# Editing an antibody Fv against ribosomal protein bS6

The target was bS6, a protein of the small subunit of bacterial ribosomes. Its site comprised a face of beta strands and the adjoining loops.

Target sequence: MRKYEVLYIIRPEVDEEARKALVERFNKVLTDNGGTVEKTTEMGKRRFAYEINDMREGFYVLLNVTAEPAATKELDRLMKISDDIVRLMITKDEK

Starting Fv: VH: QVQLVQSGAEVKKPGASVKVSCKAFGYTFTNHLIHWVRQAPGQGLEWVGWINPKSGNTNYAQKFQGRVTMTRDTSISTAYMELSRLRSDDTAVYYCARLVEPGQSADIWGQGTMVTVSS VL: DIQMTQSPSSVSASVGDRVTIACRASESVLILLNWYQQRPGKAPQLLIYAASKLASGVPSRFSGSGSGTDFTLTINSLQPEDFATYYCQQYLEAPITFGGGTKLEIK

Computed backbone of the complex, before any changes:
Amino acid sequence: MRKYEVLYIIRPEVDEEARKALVERFNKVLTDNGGTVEKTTEMGKRRFAYEINDMREGFYVLLNVTAEPAATKELDRLMKISDDIVRLMITKDEK
Amino acid sequence: QVQLVQSGAEVKKPGASVKVSCKAFGYTFTNHLIHWVRQAPGQGLEWVGWINPKSGNTNYAQKFQGRVTMTRDTSISTAYMELSRLRSDDTAVYYCARLVEPGQSADIWGQGTMVTVSS
Amino acid sequence: DIQMTQSPSSVSASVGDRVTIACRASESVLILLNWYQQRPGKAPQLLIYAASKLASGVPSRFSGSGSGTDFTLTINSLQPEDFATYYCQQYLEAPITFGGGTKLEIK
Repeated sequence: MRKYEVLYIIRPEVDEEARKALVERFNKVLTDNGGTVEKTTEMGKRRFAYEINDMREGFYVLLNVTAEPAATKELDRLMKISDDIVRLMITKDEK
Repeated sequence: QVQLVQSGAEVKKPGASVKVSCKAFGYTFTNHLIHWVRQAPGQGLEWVGWINPKSGNTNYAQKFQGRVTMTRDTSISTAYMELSRLRSDDTAVYYCARLVEPGQSADIWGQGTMVTVSS
Repeated sequence: DIQMTQSPSSVSASVGDRVTIACRASESVLILLNWYQQRPGKAPQLLIYAASKLASGVPSRFSGSGSGTDFTLTINSLQPEDFATYYCQQYLEAPITFGGGTKLEIK
């Protein structure tokens, strides 16, 4: 088990109900694969510091996760094929 | 080798304009945002704005809105920052920097351009 | 606007010492924080991104930690070349803001 920080950005067009469902779905991917989501931090819509894929705003979500690498690999795969995820960054907390 | 080379130092009178250039070498110019930051003598870093060289889209700090214009010429891989209606408190070193992934960080900086505004 | 506050504004230390520099954001920036090193007369250089990740070529004596509003930069076993000013910078949202800087002087 290792600690991870998962930062992702949801497209600004995704409404509140759909956004909550996305967050719950991705958290479930981790828990279904033996991981623990220690904390979920959602922010409201934010104007990006920098332009991302020609977008200037979106919804940031940060997950603090304890999981095996296989769980984060599956999450990475699913987020990358989702049309609603603009940016994904998974960092491992080592040392 | 990746680098950003800026135009030379400028001395200007209050009310004038200055245009600083920033030429990119060793990478695909349009793949990275260009970030402009200034530093008054003995002071910290202050964001001026950024330009997307691919689209030409810009974002300026509110303090400079209406006085700054950022442009680029993709045929010569060069970004420009023009600051108008100069005042003495615009005296600073002006840096350009390239943004990269991951982390949207400024990994390569130009050498800086000193702009001095004095009577 | 998100304001970044650094402390201390300056510090004197000896070669071999451990130095810790603090950066506080006025509201959460998650992990979207960079650290830059600026040696006298030089452009800034990227040191740390995403709060804790070392930029390419940065010695392992540098480390970053924190999330949300409170961040630290730590230099283990201070070297003479570490004489510089250090800046934190948030990149959660515009306007992009920097801390006021921490000047490290080596005795």

All structures and binding effects here were predicted by a model, and experiments might show something different. Binder residues are marked VH or VL, and unmarked residues belong to the target. Numbering is sequential along each chain and follows no antibody scheme.

## Step 1: VL Ser28 and Leu30

With VL serine 28 to aspartate and VL leucine 30 to glutamate, predicted binding seemed far weaker than for the running best, the starting Fv. VL Leu30 had rested against Thr41, Met43, Tyr60 and Leu62, while VL Ser28 grazed Met43. The variant had no reliable pose. Charge probably suited this largely hydrophobic patch poorly, though neither edit was tested alone.

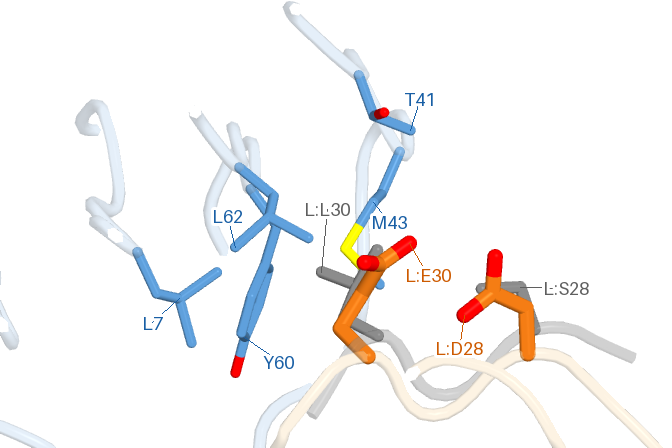
VL serine 28 to aspartate and leucine 30 to glutamate, with old side chains gray, new ones orange, and target residues, including Met43, Tyr60 and Leu62, blue. Each close-up shows one of several predicted models, with close polar atoms joined by dashes; only those that persist from model to model count as bonds in the text.

## Step 2: VH Leu99

For modelled binding, VH leucine 99 to methionine was very harmful. The leucine had lain against Tyr50, and the variant could not be placed confidently. A longer, more flexible side chain may have fitted poorly at the base of CDR-H3.

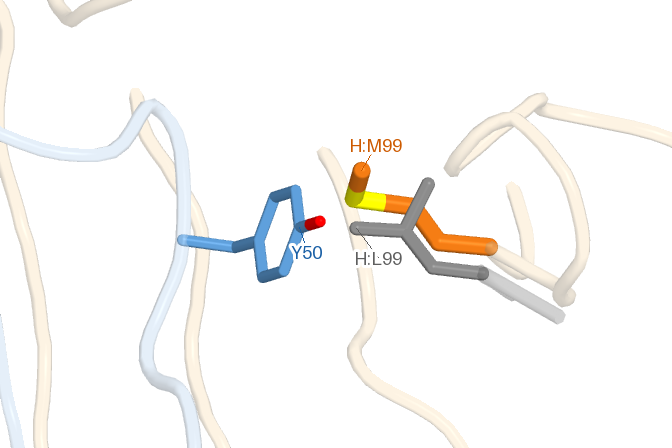
VH leucine 99 to methionine, beside Tyr50.

## Step 3: VL Ile31

VL isoleucine 31 to tyrosine was expected to weaken binding greatly. The isoleucine, in CDR-L1, had touched Glu5 and Leu62. No dependable complex emerged, perhaps because the ring was too large to sit against the strands.

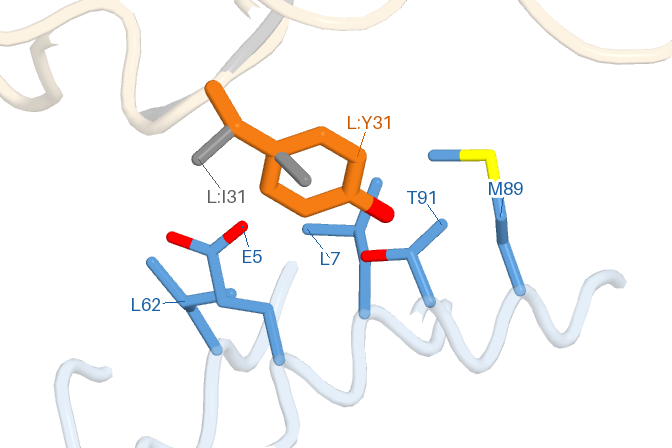
VL isoleucine 31 to tyrosine, laid onto the earlier pose near Glu5 and Leu62.

## Step 4: VH Leu33 and Pro102

The variant with VH leucine 33 to isoleucine and VH proline 102 to phenylalanine seemed, in the model, to bind more strongly than the running best. VH Ile33 kept the Tyr50 contact and added Glu51. VH Phe102 brushed Arg87, whereas the proline had lacked a steady partner. Elsewhere, VH Asn57 settled against Glu51 and some VL contacts lapsed. The edits could not be credited separately, and both were carried forward.

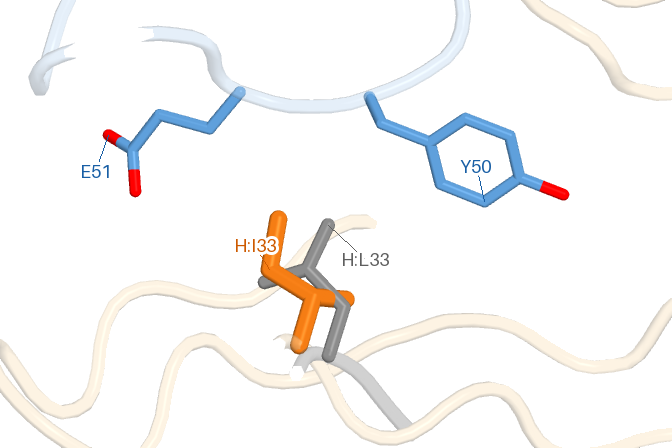
VH leucine 33 to isoleucine, with Tyr50 and Glu51.

## Step 5: VL Leu30 and Leu32

Together, VL leucine 30 to valine and VL leucine 32 to tryptophan badly harmed predicted binding. The leucines had covered Leu7, Met43, Tyr60 and Leu62 between them, and the variant's placement was uncertain. Shortening one side chain while enlarging the other may have spoiled a close fit.

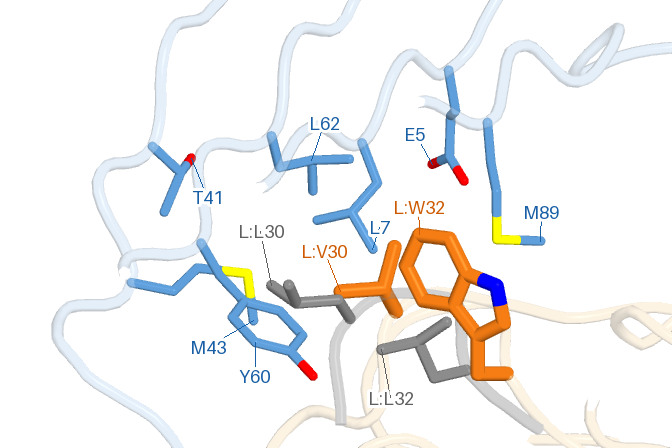
VL leucine 30 to valine and leucine 32 to tryptophan, with Leu7, Met43, Tyr60 and Leu62.

## Step 6: VH Asn31 and VL Tyr91

VH asparagine 31 to glycine with VL tyrosine 91 to alanine was expected to strengthen binding. VH position 31 made no lasting contact before or after. VL Tyr91 had skimmed Ala49, Tyr50 and Tyr60, and the alanine no longer reached Tyr50. VH Gln104 gained a hydrogen bond to Tyr60, possibly using space the ring had vacated, although either edit could have contributed. Both were kept.

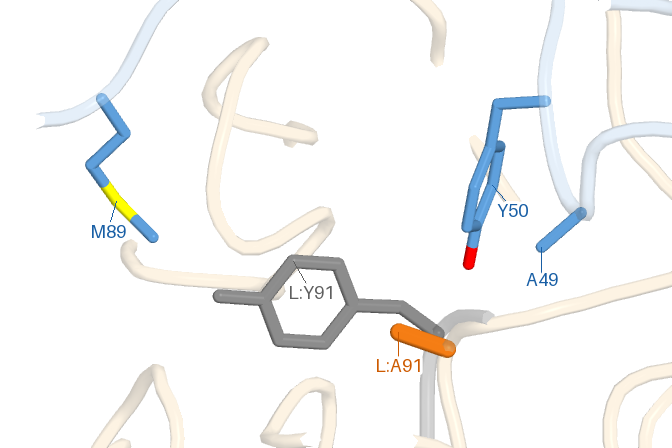
VL tyrosine 91 to alanine, with Ala49, Tyr50 and Met89.

## Step 7: VH Leu99 and VL Glu93

With VH leucine 99 to aspartate and VL glutamate 93 to glutamine, computed binding appeared far weaker than for the running best. The leucine had contacted Tyr50, and the glutamate had formed a salt bridge with Arg46. No convincing pose remained. Burying a new charge, removing a paired one, or both could have been responsible.

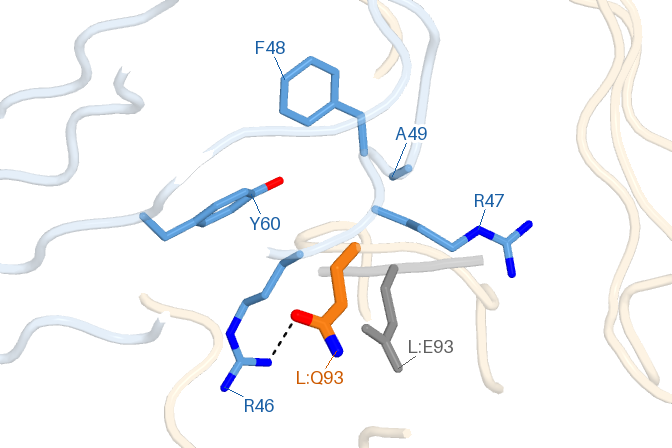
VL glutamate 93 to glutamine, with Arg46, Arg47 and Phe48.

## Step 8: VH Ala106

For predicted binding, VH alanine 106 to aspartate was highly beneficial. Neither residue held a steady target contact, but the interface around Tyr50 rearranged. VH Glu101 came against that ring and the VH Phe102 backbone hydrogen-bonded to it, while VH Leu99 and VH Gln104 let go of it. VH Ile33 also lost Glu51. The aspartate may have acted indirectly by reshaping CDR-H3, and it was carried forward.

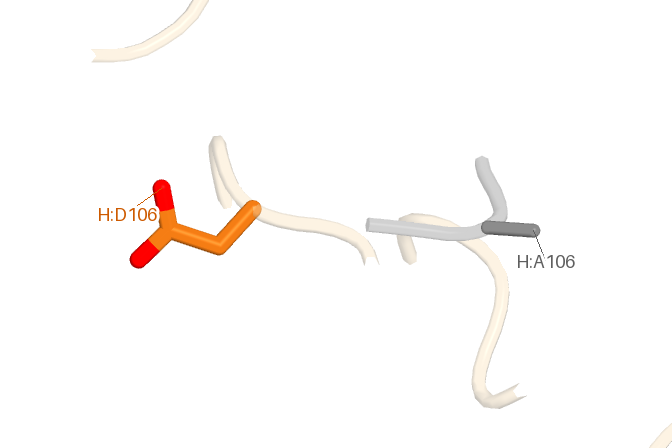
VH alanine 106 to aspartate, with the old binder laid onto the new pose and no target residue near enough to draw.

## Step 9: VL Leu30 and Glu93

VL leucine 30 to histidine with VL glutamate 93 to arginine was expected to weaken binding sharply. The leucine had met Thr41, Met43 and Tyr60, and the glutamate had paired with Arg46. The variant found no trustworthy pose, plausibly because a polar ring faced hydrophobic surface or because like charges met at Arg46.

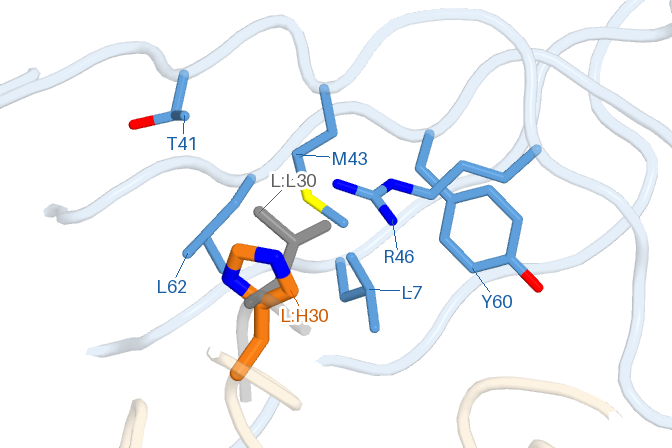
VL leucine 30 to histidine, with Thr41, Met43 and Tyr60.

## Step 10: VL Leu92

The VL leucine 92 to isoleucine variant seemed, by prediction, to bind about as strongly as the running best, and was not kept. Both residues lay against Met43 and Tyr60, with their backbones hydrogen-bonded to Tyr60 and the Ala49 backbone. Moving the side chain's branch apparently mattered little.

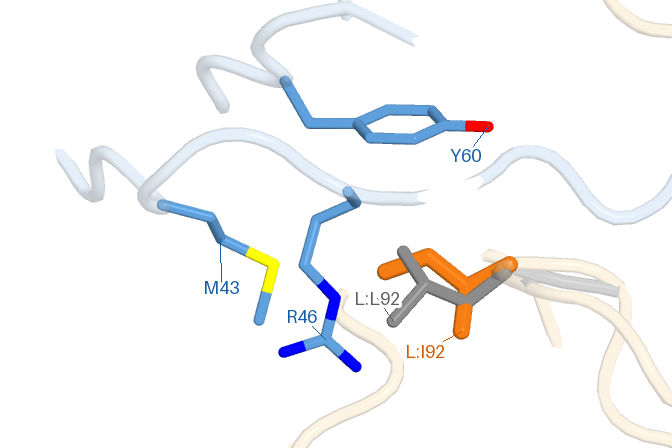
VL leucine 92 to isoleucine, with Met43, Arg46 and Tyr60.

## Step 11: VH Glu101

For computed binding, VH glutamate 101 to arginine was harmful. Both side chains leaned on Tyr50, so the contacts did not explain the loss. The glutamate had paired with Arg87 in the starting Fv, which suggested that positive charge was unwelcome nearby.

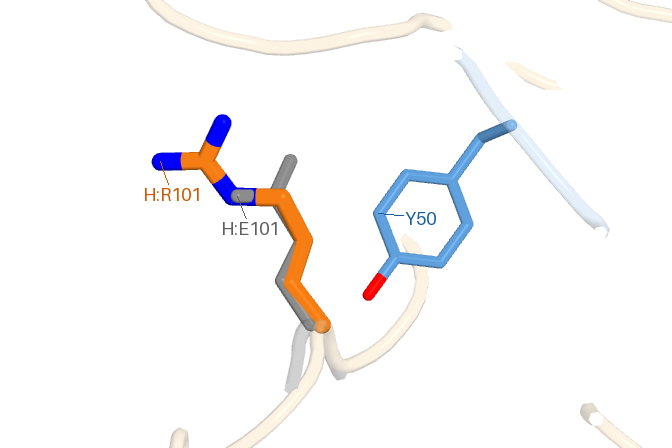
VH glutamate 101 to arginine, beside Tyr50.

## Step 12: VL Leu32

VL leucine 32 to tyrosine was predicted to weaken binding severely. The leucine had fitted against Leu7 and Tyr60, and the variant could not be positioned reliably. As may have happened with tryptophan in step 5, an aromatic ring probably crowded the space.

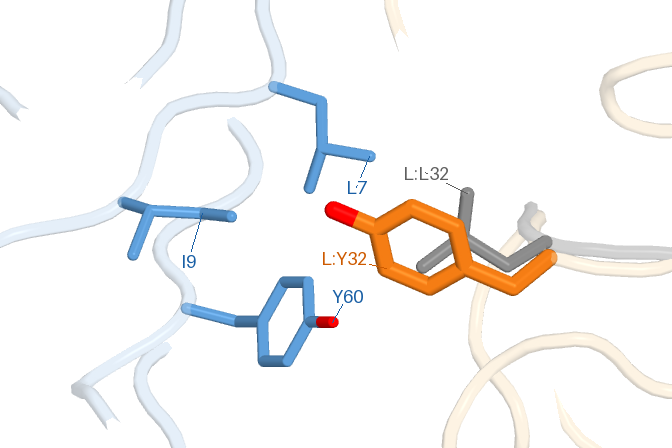
VL leucine 32 to tyrosine, laid onto the earlier pose near Leu7, Ile9 and Tyr60.

## Step 13: VL Ala94

With VL alanine 94 to proline, modelled binding seemed weaker than for the running best. The alanine had touched Ala49 and shared a backbone hydrogen bond with Phe48. Proline, which has no amide hydrogen, contacted Arg47, Phe48 and Ala49 but lost that bond. Hydrogen bonds from VL Lys53 to Lys92 and VL Leu92 to Tyr60 also disappeared. These losses apparently outweighed new VH contacts with Tyr50 and Asp54.

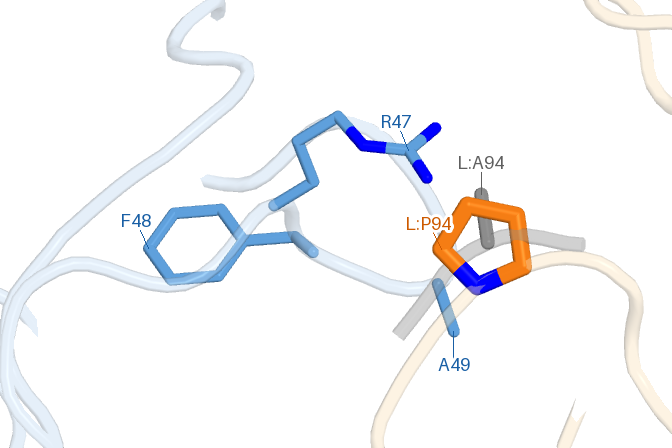
VL alanine 94 to proline, with Arg47, Phe48 and Ala49.

## Step 14: VH Phe102 and VL Ile96

Combining VH phenylalanine 102 to proline with VL isoleucine 96 to leucine was very harmful to predicted binding. In the running best, the phenylalanine had nestled among Leu7, Ile9, Arg87, Leu88 and Met89, its backbone bonded to Tyr50. Proline only rested on Tyr50, and VH Ile33 lost that residue. VL position 96 kept its Ala49 contact, so the VH edit was the likelier cause, though it was not isolated.

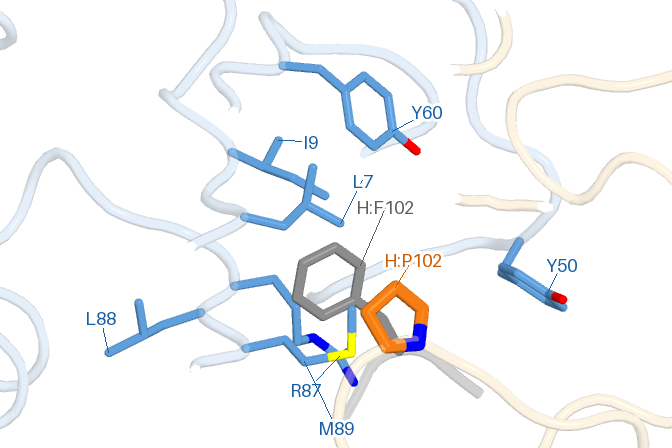
VH phenylalanine 102 to proline, with Leu7, Ile9, Tyr50, Arg87 and Met89.

## Step 15: VL Glu93

VL glutamate 93 to tryptophan was expected to leave binding about unchanged, and was not kept. The Arg46 salt bridge gave way to broad contact with Met43, Arg46, Arg47, Phe48 and Tyr60, while VL Leu92 lost Met43 and its hydrogen bond to Tyr60. The added packing, with gains elsewhere at Arg47 and Asp54, presumably offset the losses.

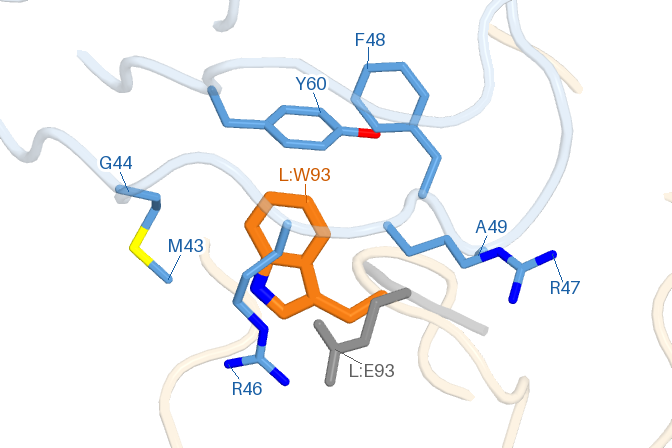
VL glutamate 93 to tryptophan, with Met43, Arg46, Phe48 and Tyr60.

## Step 16: VL Ala94

The VL alanine 94 to valine variant appeared, in the model, to bind less strongly than the running best. Valine kept Ala49 and added Arg47, but its backbone hydrogen bond moved from Phe48 to Arg47, and VL Lys53 lost its bond to Lys92. As with proline, extra bulk may have disturbed the backbone pairing.

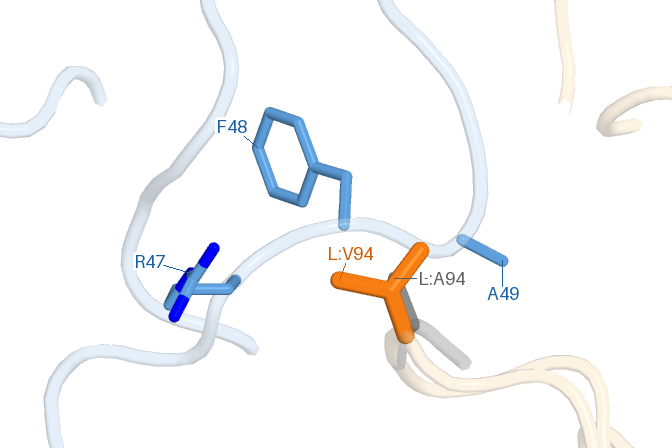
VL alanine 94 to valine, with Arg47, Phe48 and Ala49.

## The final design

The overall best came from step 8 and carried VH Gly31, Ile33, Phe102 and Asp106, along with VL Ala91. It was predicted to bind far better than the starting Fv, with a confidently modelled interface.

Final Fv: VH: QVQLVQSGAEVKKPGASVKVSCKAFGYTFTGHIIHWVRQAPGQGLEWVGWINPKSGNTNYAQKFQGRVTMTRDTSISTAYMELSRLRSDDTAVYYCARLVEFGQSDDIWGQGTMVTVSS VL: DIQMTQSPSSVSASVGDRVTIACRASESVLILLNWYQQRPGKAPQLLIYAASKLASGVPSRFSGSGSGTDFTLTINSLQPEDFATYYCQQALEAPITFGGGTKLEIK

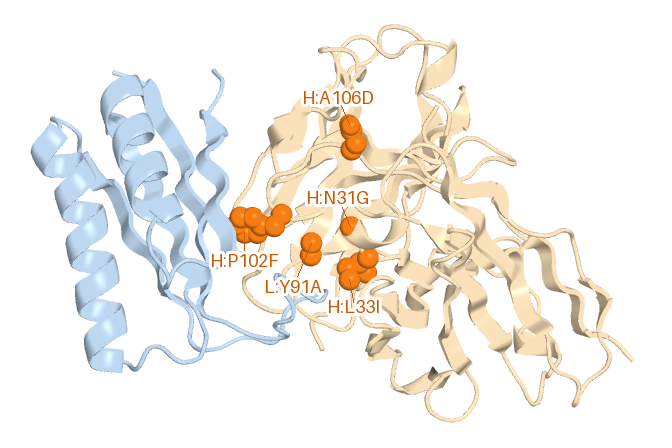
The final complex, with the target pale blue, the binder pale orange and side chains that differ from the start as orange spheres.

## What bS6 wanted from a binder

On the strands, the predictions favored aliphatic side chains at VL positions 30, 31, 32 and 92, covering Leu7, Met43, Tyr60 and Leu62, and phenylalanine at VH 102, reaching Ile9 and Met89. At the target's loop, they favored surrounding Tyr50 with VH Ile33, VH Trp50 and VH Glu101, apparently helped indirectly by VH Asp106. A small residue at VL 94 preserved the backbone bond to Phe48. VL Glu27 and VL Glu93 paired with Arg46, though tryptophan served about as well at VL 93.

The predictions disfavored aromatic rings at VL 31 and 32, proline or valine at VL 94, arginine at VH 101, and methionine at VH 99. Every replacement of VL Leu30 also fared badly, although always alongside another edit.